# Side-chain requirements of a nanobody designed against a bacterial oxidative damage protection protein

The target was a bacterial oxidative damage protection protein, or possibly one domain of it, with the sequence: MADISCTRCGQTREGFERPPFPGAIGARIVGEICKDCWGQWLKQQTMLINHYGLNVMDPQARTFLTRNMDAFLFKAGQNEDVDTSKQGTINW

The starting binder was a nanobody (VHH) of 119 residues, with the sequence: QVQLQESGGGLVQAGGSLRLSCAASGYTDSIYLSAWYRQAPGKEREFVAAIWSYGPAYYADSVKGRFTISRDNAKNTVYLQMNSLKPEDTAVYYCAALTYEDDEEILYWGQGTQVTVSS

The two are predicted to dock like this:
């Protein structure tokens, strides 16, 4: 287990040896994002799914979630108000 | 390629329980989302539950609190524990797995297992 300098929280914490998610975003998570920040994303992901009634088997829902994952993990410090944009409804 | 095989279906009385299993073989390391769907006669296939390979699970409103999806990575098997069964749960239950292969998402289905809930 190797500690990394997490680009999201700025702390030296345990990171990933293998991607926790597929594709280019998963490859970037290895080495840049600590397990604690990934856990915070998982809580945020559950909130988004429940708030918007997302069906995770729907490709549009997965695209929305991946875009939010990218912003949450790598664009921390940007002030996005996801909970107030449209109550329980998303326009793709 | 991934192959999915469901088992555990059968006849059960209302209020009873069943546990469905979905065994995966082939390129199972590429599976990142697994799900159960069901289809009753004359109805469209409907979502029941899904679980990410990294852990979180989600449910249709009609089964929340009664059904639990889980996974055993060592056995490459996904389960659906169905409690407090109702006649309305009668359907063919299908396992689905979503993979990420060569920058593409590919969806695989099992052949289905019949669940019949008698009153």
């Amino acid at each position: 287990m190797a500690d990394i300098s997490c680009t999201r929280c700025g702390q030296t914490r345990e990171g990933f040896e293998r991607p926790p998610f597929p594709g280019a975003i998963g490859a970037r998570i290895v080495g840049e994002i600590c397990k604690d920040c990934w856990g915070q994303w998982l809580k945020q992901q559950t909130m988004l799914i429940n708030h918007y009634g997302l069906n995770v088997m729907d490709p549009q829902a997965r695209t929305f979630l991946t875009r939010n994952m990218d912003a949450f993990l790598f664009k921390a410090g940007q002030n996005e108000d996801v909970d107030t944009s449209k109550q329980g409804t998303i326009n793709w | 390629q991934v192959q999915l095989q469901e088992s555990g279906g059968g006849l059960v009385q209302a209020g009873g329980s069943l546990r469905l299993s979905c065994a995966a073989s082939g390129y199972t390391d590429s599976i990142y989302l697994s799900a159960w769907y069901r289809q009753a006669p004359g109805k469209e296939r409907e979502f029941v539950a899904a679980i990410w390979s990294y852990g979180p699970a989600y449910y249709a409103d009609s089964v929340k609190g009664r059904f639990t999806i889980s996974r055993d990575n060592a056995k490459n098997t996904v389960y659906l524990q169905m409690n407090s069964l109702k006649p309305e749960d009668t359907a063919v239950y299908y396992c689905a797995a979503l993979t990420y292969e060569d920058d593409e998402e590919i969806l695989y289905w099992g052949q289905g297992t019949q669940v019949t809930v008698s009153s």

Residues were numbered sequentially along each chain, without an antibody numbering scheme. The site on the target combined a helical surface, bearing Leu42, Gln45, Thr46, Ile49, Asn50, Arg62 and Leu65, with loop segments running from Pro19 to Gly23 and from Asn55 to Met57. In the starting model, the binder's CDR1 and framework gathered around target Met57, and CDR2 lay against the helical stretch that includes target Gln45. Both CDR1 and CDR3 reached target Pro22, while CDR2 and CDR3 met target Arg62.

All structures and effects described here came from computational prediction, and none was confirmed by experiment. Each round made one edit to the working design, meaning the best design up to that point, and was judged against it.

## 1. Aspartate 102 to tyrosine

Binder Asp102, in CDR3, had no consistent contact with the target. Incorporating tyrosine here was predicted to boost affinity, and the edit entered the working design. Tyr102 found no consistent partner either, so the contacts did not explain the gain.

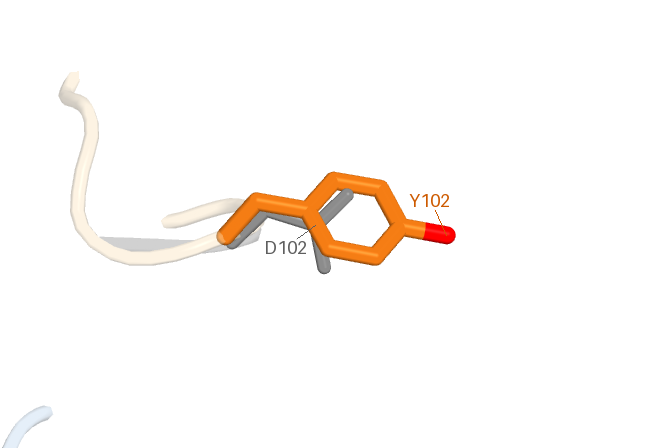
Aspartate 102 to tyrosine, with the old side chain in gray and the new in orange; target residues, blue in close-ups, are too distant to appear here. Here and below, any dashes link polar atoms that lie close in one sampled model; a bond that most other predictions lack is treated as absent in the text.

## 2. Tryptophan 52 to aspartate

Trp52, in the binder's CDR2, rested against target Gln45, Val56 and Arg62. Owing to its replacement by aspartate, the modelled complex weakened greatly, and the edit was discarded. The variant could not be placed reliably on the target, leaving no new contacts to read. A short, charged side chain was probably a poor substitute for an aromatic ring on this partly nonpolar surface.

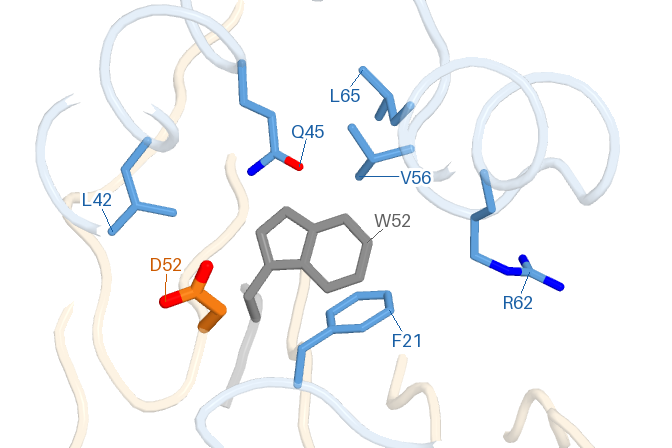
Tryptophan 52 to aspartate, among target Phe21, Leu42, Gln45, Val56, Arg62 and Leu65.

## 3. Leucine 33 to tyrosine

Leu33, in CDR1, lay against target Val56 and Met57. Tyrosine was evaluated in its place, and the prediction for binding was unfavorable, so leucine stayed.

Tyr33 touched the same residues, but its surroundings changed. Binder Ala35 and Phe47 lost target Met57, and Phe47 also lost target Asn55. A new hydrogen bond from binder Tyr37 to Asn55 and new packing of binder Leu107 against Met57 evidently did not compensate. The larger ring may have pushed the target loop out of its seat.

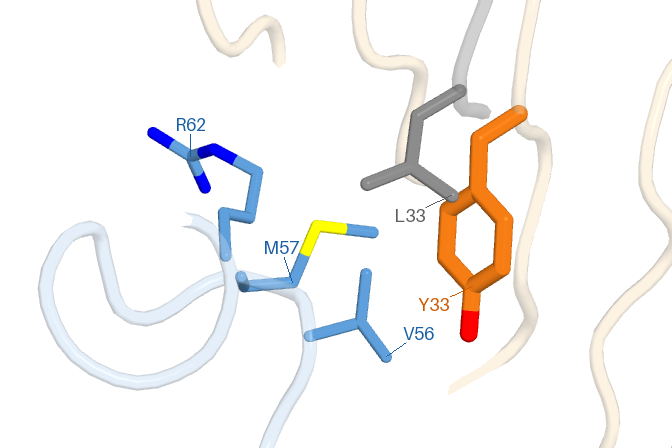
Leucine 33 to tyrosine, beside target Val56, Met57 and Arg62.

## 4. Alanine 35 to histidine

The methyl group of Ala35, in CDR1, touched target Met57. The predicted effect of histidine on binding, judged against the working design, was a large reduction, and alanine was retained. No dependable arrangement of the complex emerged. Alanine plausibly left room for the methionine that a bulkier, more polar ring would have occupied.

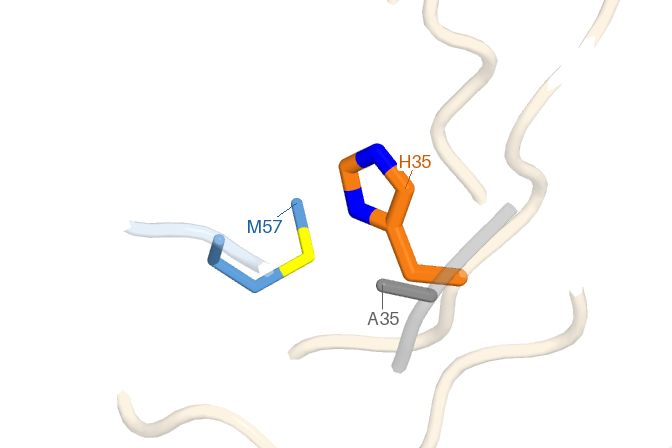
Alanine 35 to histidine, next to target Met57.

## 5. Tyrosine 58 to leucine

Tyr58, in CDR2, formed hydrogen bonds to target Gln45 and Thr46 and leaned on target Thr46, Ile49 and Val56. Introducing leucine was predicted to reduce affinity, and the edit was not kept.

Leu58 reached only Ile49. Elsewhere, binder Ala35 parted from target Met57, and binder Phe47 from target Asn55 and Met57. Leucine offered nonpolar surface but no hydroxyl, which suggested that this mixed polar and nonpolar helix face was best served by a side chain with both.

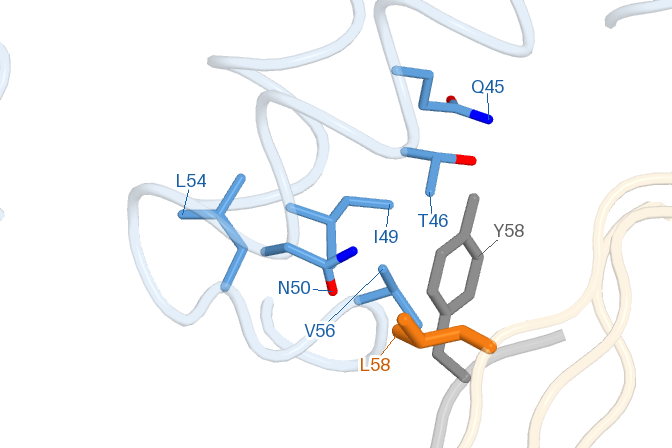
Tyrosine 58 to leucine, with target residues including Gln45, Thr46, Ile49 and Val56.

## 6. Tyrosine 32 to phenylalanine

Tyr32, in CDR1, sat against target Pro22. With the edit to phenylalanine, the modelled complex strengthened, and Phe32 joined Tyr102 in the working design.

The ring kept Pro22 and now also met target Arg62, while binder Leu98 gained contact with target Met57. Aromatic rings pack well against proline, and removing the hydroxyl may have let this one settle more closely between the target's proline and arginine.

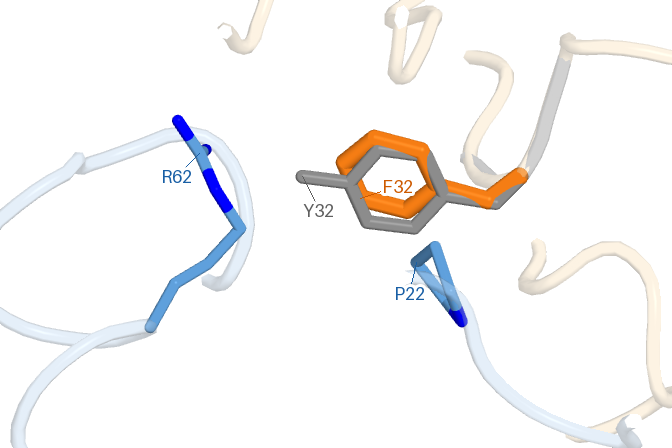
Tyrosine 32 to phenylalanine, with target Pro22 and Arg62.

## 7. Leucine 107 to isoleucine

Leu107, in CDR3, only grazed target Met57. Its isomer isoleucine was assessed for its effect on binding, and the computed verdict was unfavorable, so leucine remained. Ile107 made similarly faint contact, but binder Leu98 no longer reached Met57. Moving the branch point nearer the backbone may have disturbed neighbouring CDR3 packing.

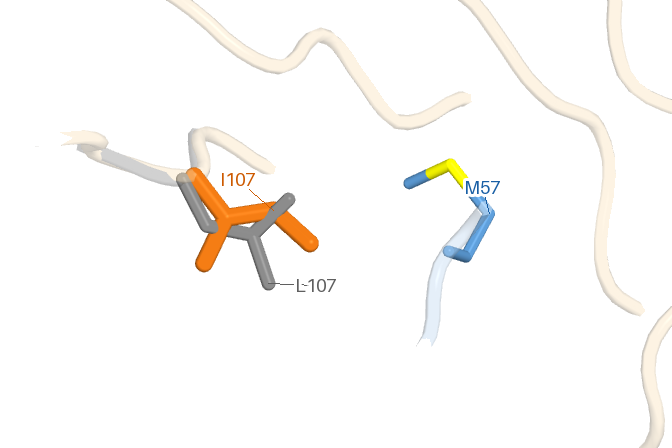
Leucine 107 to isoleucine, near target Met57.

## 8. Phenylalanine 32 to tryptophan

Binder Phe32 contacted target Pro22 and Arg62. Relative to the working design, the effect of tryptophan was a sharp fall in predicted binding, and the edit was rejected.

Trp32 held those partners and added target Phe21, and binder Tyr37 gained a hydrogen bond to target Asn55. However, binder Trp52 lost Phe21, and binder Phe47 and Ala50 lost target Met57. The larger ring seemed to win its extra contact at the expense of the wider fit.

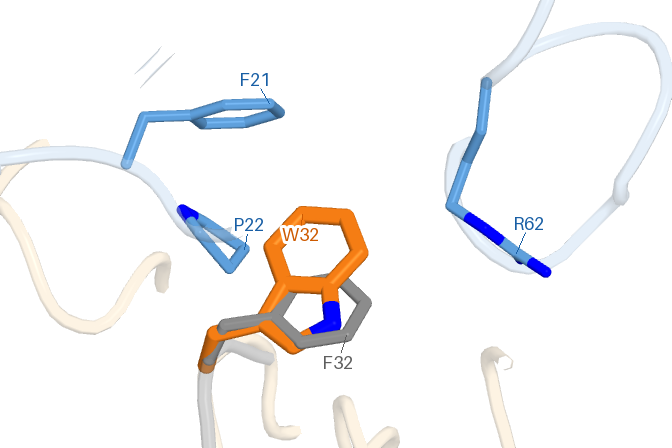
Phenylalanine 32 to tryptophan, beside target Phe21, Pro22 and Arg62.

## 9. Glutamate 105 to glutamine

Glu105, in CDR3, formed a salt bridge with target Arg62. Incorporating glutamine lowered the predicted affinity, and glutamate was kept. Gln105 still reached the arginine, but through a hydrogen bond. Because the two side chains are nearly the same size, the loss pointed to the value of the negative charge.

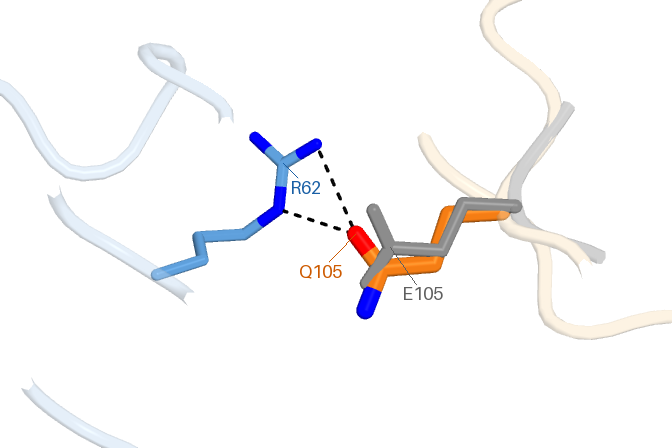
Glutamate 105 to glutamine, with target Arg62.

## 10. Phenylalanine 32 to glycine

This edit removed the binder ring that lay against target Pro22 and Arg62. As a result, the modelled complex weakened, and Phe32 stayed.

Gly32 merely brushed target Phe21 and Pro22. Binder Tyr100 exchanged target Gly23 for Phe21, binder Tyr58 lost its hydrogen bond to target Thr46, and binder Leu98 lost target Met57. Lost packing, perhaps with a more flexible CDR1, probably loosened the interface beyond the edited position.

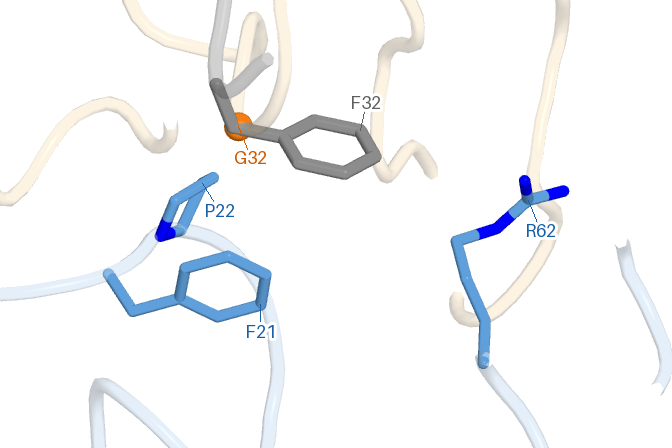
Phenylalanine 32 to glycine, near target Phe21, Pro22 and Arg62.

## 11. Proline 56 to valine

Binder Pro56, in CDR2, rested on target Leu42. Valine was evaluated there, and the prediction for binding was roughly neutral, which left proline in the working design. The valine made only glancing contact with target Leu42 and Thr46, and binder Tyr54 lost target Phe21. These small changes in packing apparently mattered little.

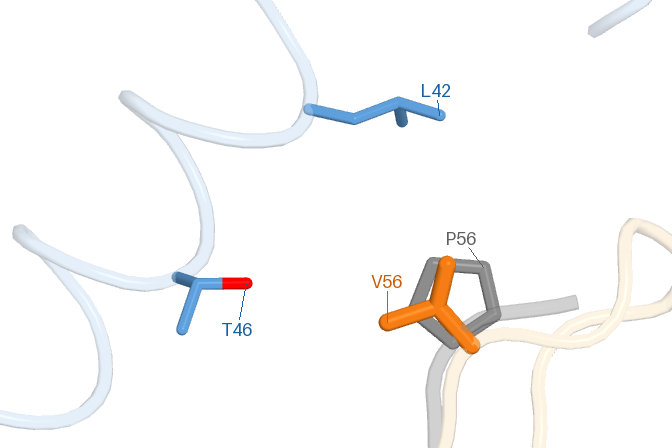
Proline 56 to valine in the binder, beside target Leu42 and Thr46.

## 12. Tyrosine 100 to phenylalanine

Tyr100, in CDR3, covered target Pro22 and Gly23. The computed effect of phenylalanine on binding, compared with the working design, was about neutral, and tyrosine was retained. Phe100 covered the same residues, suggesting that the ring supplied the contact and the hydroxyl added little.

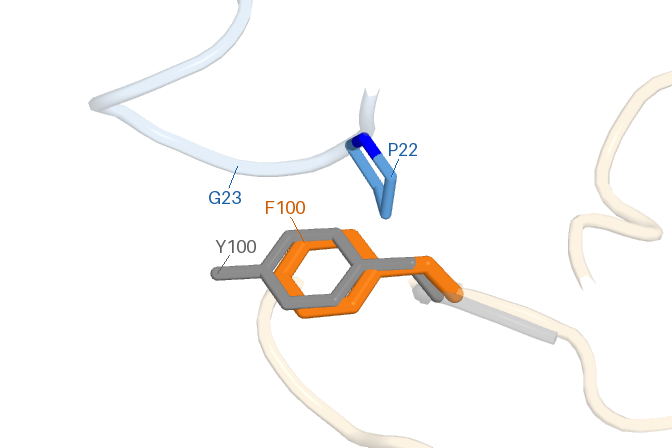
Tyrosine 100 to phenylalanine, with target Pro22 and Gly23.

## 13. Leucine 33 to aspartate

Binder Leu33 made nonpolar contact with target Val56 and Met57. Placing aspartate there was predicted to reduce affinity severely, and the edit was dropped. The binder's position on the target became too uncertain to describe. Burying a carboxylate against valine and methionine would probably have stripped it of water while offering little in return.

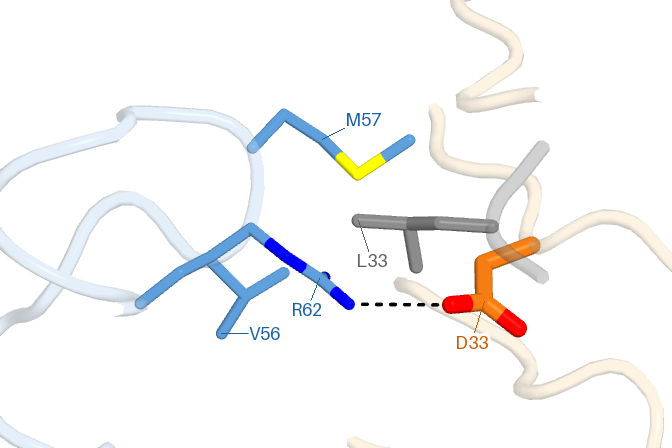
Leucine 33 to aspartate, near target Val56, Met57 and Arg62.

## 14. Leucine 33 to phenylalanine

The same leucine, against target Val56 and Met57, was next exchanged for a nonpolar ring. Owing to this edit, the predicted complex weakened markedly, and leucine again remained.

Phe33 kept both partners and binder Leu107 gained contact with Met57, but binder Ala35, Phe47 and Ala50 all lost that methionine. The resemblance to tyrosine in round 3 suggested that hydrophobicity alone was insufficient, and that leucine's smaller, branched shape let its neighbours close around Met57.

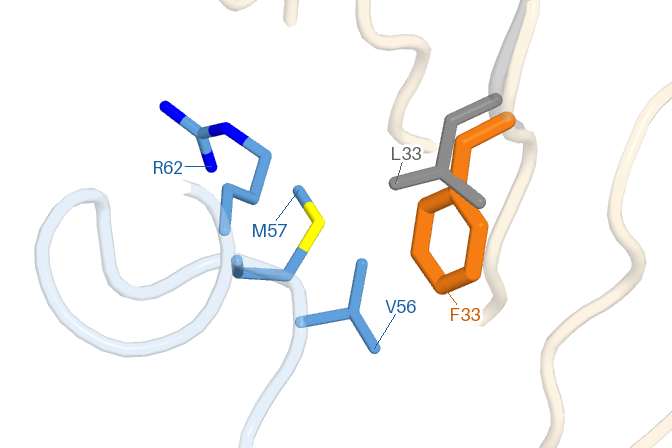
Leucine 33 to phenylalanine, with target Val56, Met57 and Arg62.

## 15. Leucine 98 to glutamate

Leu98, in CDR3, touched both target Met57 and Arg62. When glutamate was evaluated in its place, the predicted effect on binding was strongly unfavorable, and the working design was left unchanged.

Glu98 stayed against Arg62 and formed a salt bridge with it, but gave up Met57. With binder Glu105 already paired to the arginine, another acid probably could not repay the lost nonpolar packing and the cost of partly burying a charge.

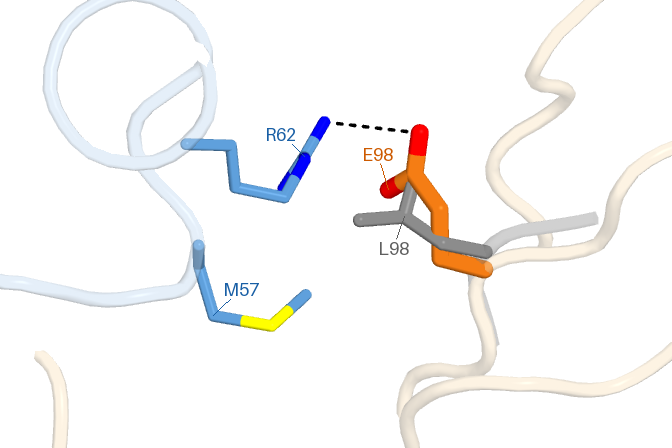
Leucine 98 to glutamate, beside target Met57 and Arg62.

## 16. Tyrosine 58 to leucine, with Phe32 present

The edit of round 5 recurred on the newer working design, where binder Tyr58 hydrogen-bonded to target Gln45 and Thr46 and touched target Ile49 and Val56. Judged against that design, its effect was a large reduction in predicted binding, and tyrosine was kept.

Leu58 touched Thr46 and Ile49 without hydrogen bonding. Binder Phe32 lost target Arg62, and binder Phe47 and Ala50 lost target Met57, although binder Tyr37 gained a hydrogen bond to target Asn55. In both backgrounds, Tyr58 appeared to steady contacts well beyond its own.

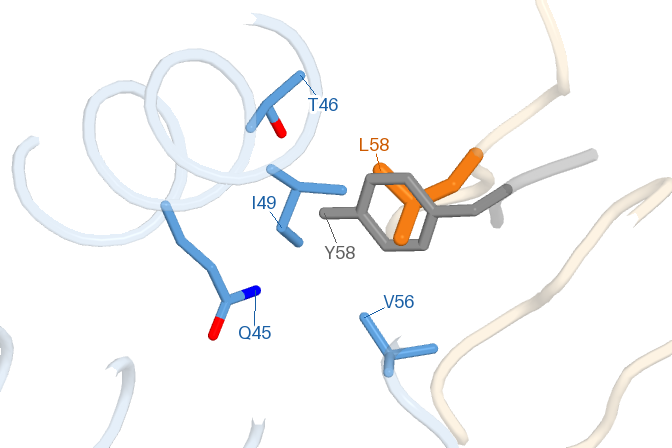
Tyrosine 58 to leucine, among target Gln45, Thr46, Ile49 and Val56.

## 17. Tryptophan 52 to aspartate, with Phe32 present

The edit of round 2 also recurred, with binder Trp52 now against target Phe21, Gln45, Val56 and Arg62. Incorporating aspartate was again predicted to cut affinity sharply, and it was rejected.

This time the binder shifted on the target, and Asp52 found no lasting partner. Binder Tyr37 packed against and hydrogen-bonded to target Asn55, binder Tyr54 moved from target Phe21 to Phe16, and binder Phe47 and Ala50 lost target Met57. An aromatic ring here probably helped set the binder's orientation.

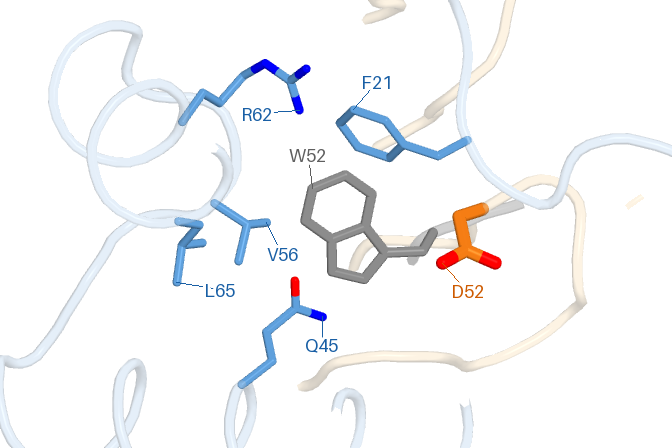
Tryptophan 52 to aspartate, with target Phe21, Gln45, Val56, Arg62 and Leu65.

## 18. Glutamate 105 to aspartate

This edit shortened the binder acid that paired with target Arg62. The modelled complex stayed about as stable as before, and glutamate was retained. Asp105 preserved the salt bridge. Read alongside round 9, this implied that charge mattered more than length at this position.

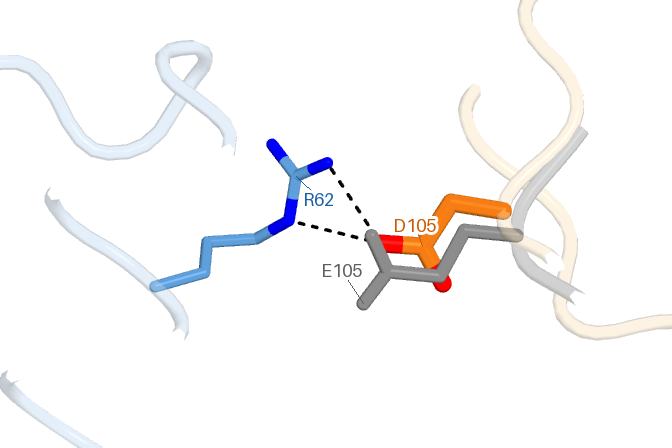
Glutamate 105 to aspartate, beside target Arg62.

## 19. Tryptophan 52 to tyrosine

Binder Trp52 still lay against target Phe21, Gln45, Val56 and Arg62. Tyrosine was evaluated for its effect on binding, and the prediction was favorable, so the edit was carried forward.

Tyr52 kept only Val56, while binder Tyr54 gained contact with target Pro20 and lost its hydrogen bond to Gln45. These sparser contacts did not readily explain the improvement. The smaller ring may have fitted more easily while preserving the cover over Val56 that aspartate could not supply.

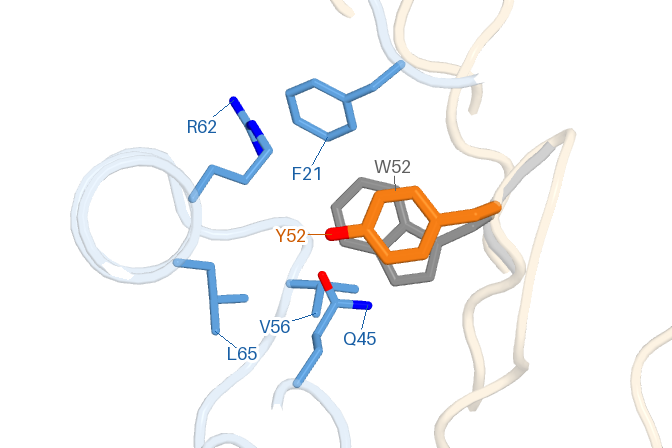
Tryptophan 52 to tyrosine, among target Phe21, Gln45, Val56, Arg62 and Leu65.

## The final design and what the predictions favored

The best design overall had the sequence: QVQLQESGGGLVQAGGSLRLSCAASGYTDSIFLSAWYRQAPGKEREFVAAIYSYGPAYYADSVKGRFTISRDNAKNTVYLQMNSLKPEDTAVYYCAALTYEYDEEILYWGQGTQVTVSS

It combined aspartate 102 to tyrosine, tyrosine 32 to phenylalanine and tryptophan 52 to tyrosine. Its predicted binding was far better than that of the starting nanobody, although confidence in the modelled interface was moderate.

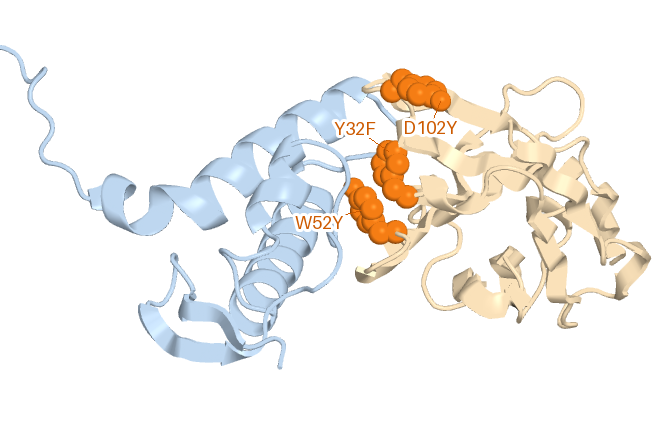
The whole final complex, with the target in pale blue, the binder in pale orange and the side chains that differ from the start as orange spheres.

The predictions favored a closely fitted, largely nonpolar pocket for target Met57, formed by binder Leu33, Ala35, Tyr37, Phe47, Ala50 and Leu98. Among the residues tried, they preferred leucine at binder positions 33, 98 and nearby 107, and the small alanine at 35. Around target Pro22 they favored aromatic rings, with phenylalanine at binder position 32 and either tyrosine or phenylalanine at 100. In CDR2 they preferred tyrosine at 52, against target Val56, and at 58, where it could both pack and hydrogen-bond to the target helix. Target Arg62 was best matched by an acid of either length at binder position 105. Binder position 56 tolerated valine, and Tyr102 was favored for no evident structural reason.

The predictions disfavored acids at binder packing positions 33, 52 and 98, rings at 33 and 35, tryptophan or glycine at 32, leucine at 58 and loss of charge at 105. Added contacts, even a salt bridge, did not improve predicted binding when the packing around target Met57 was given up in exchange.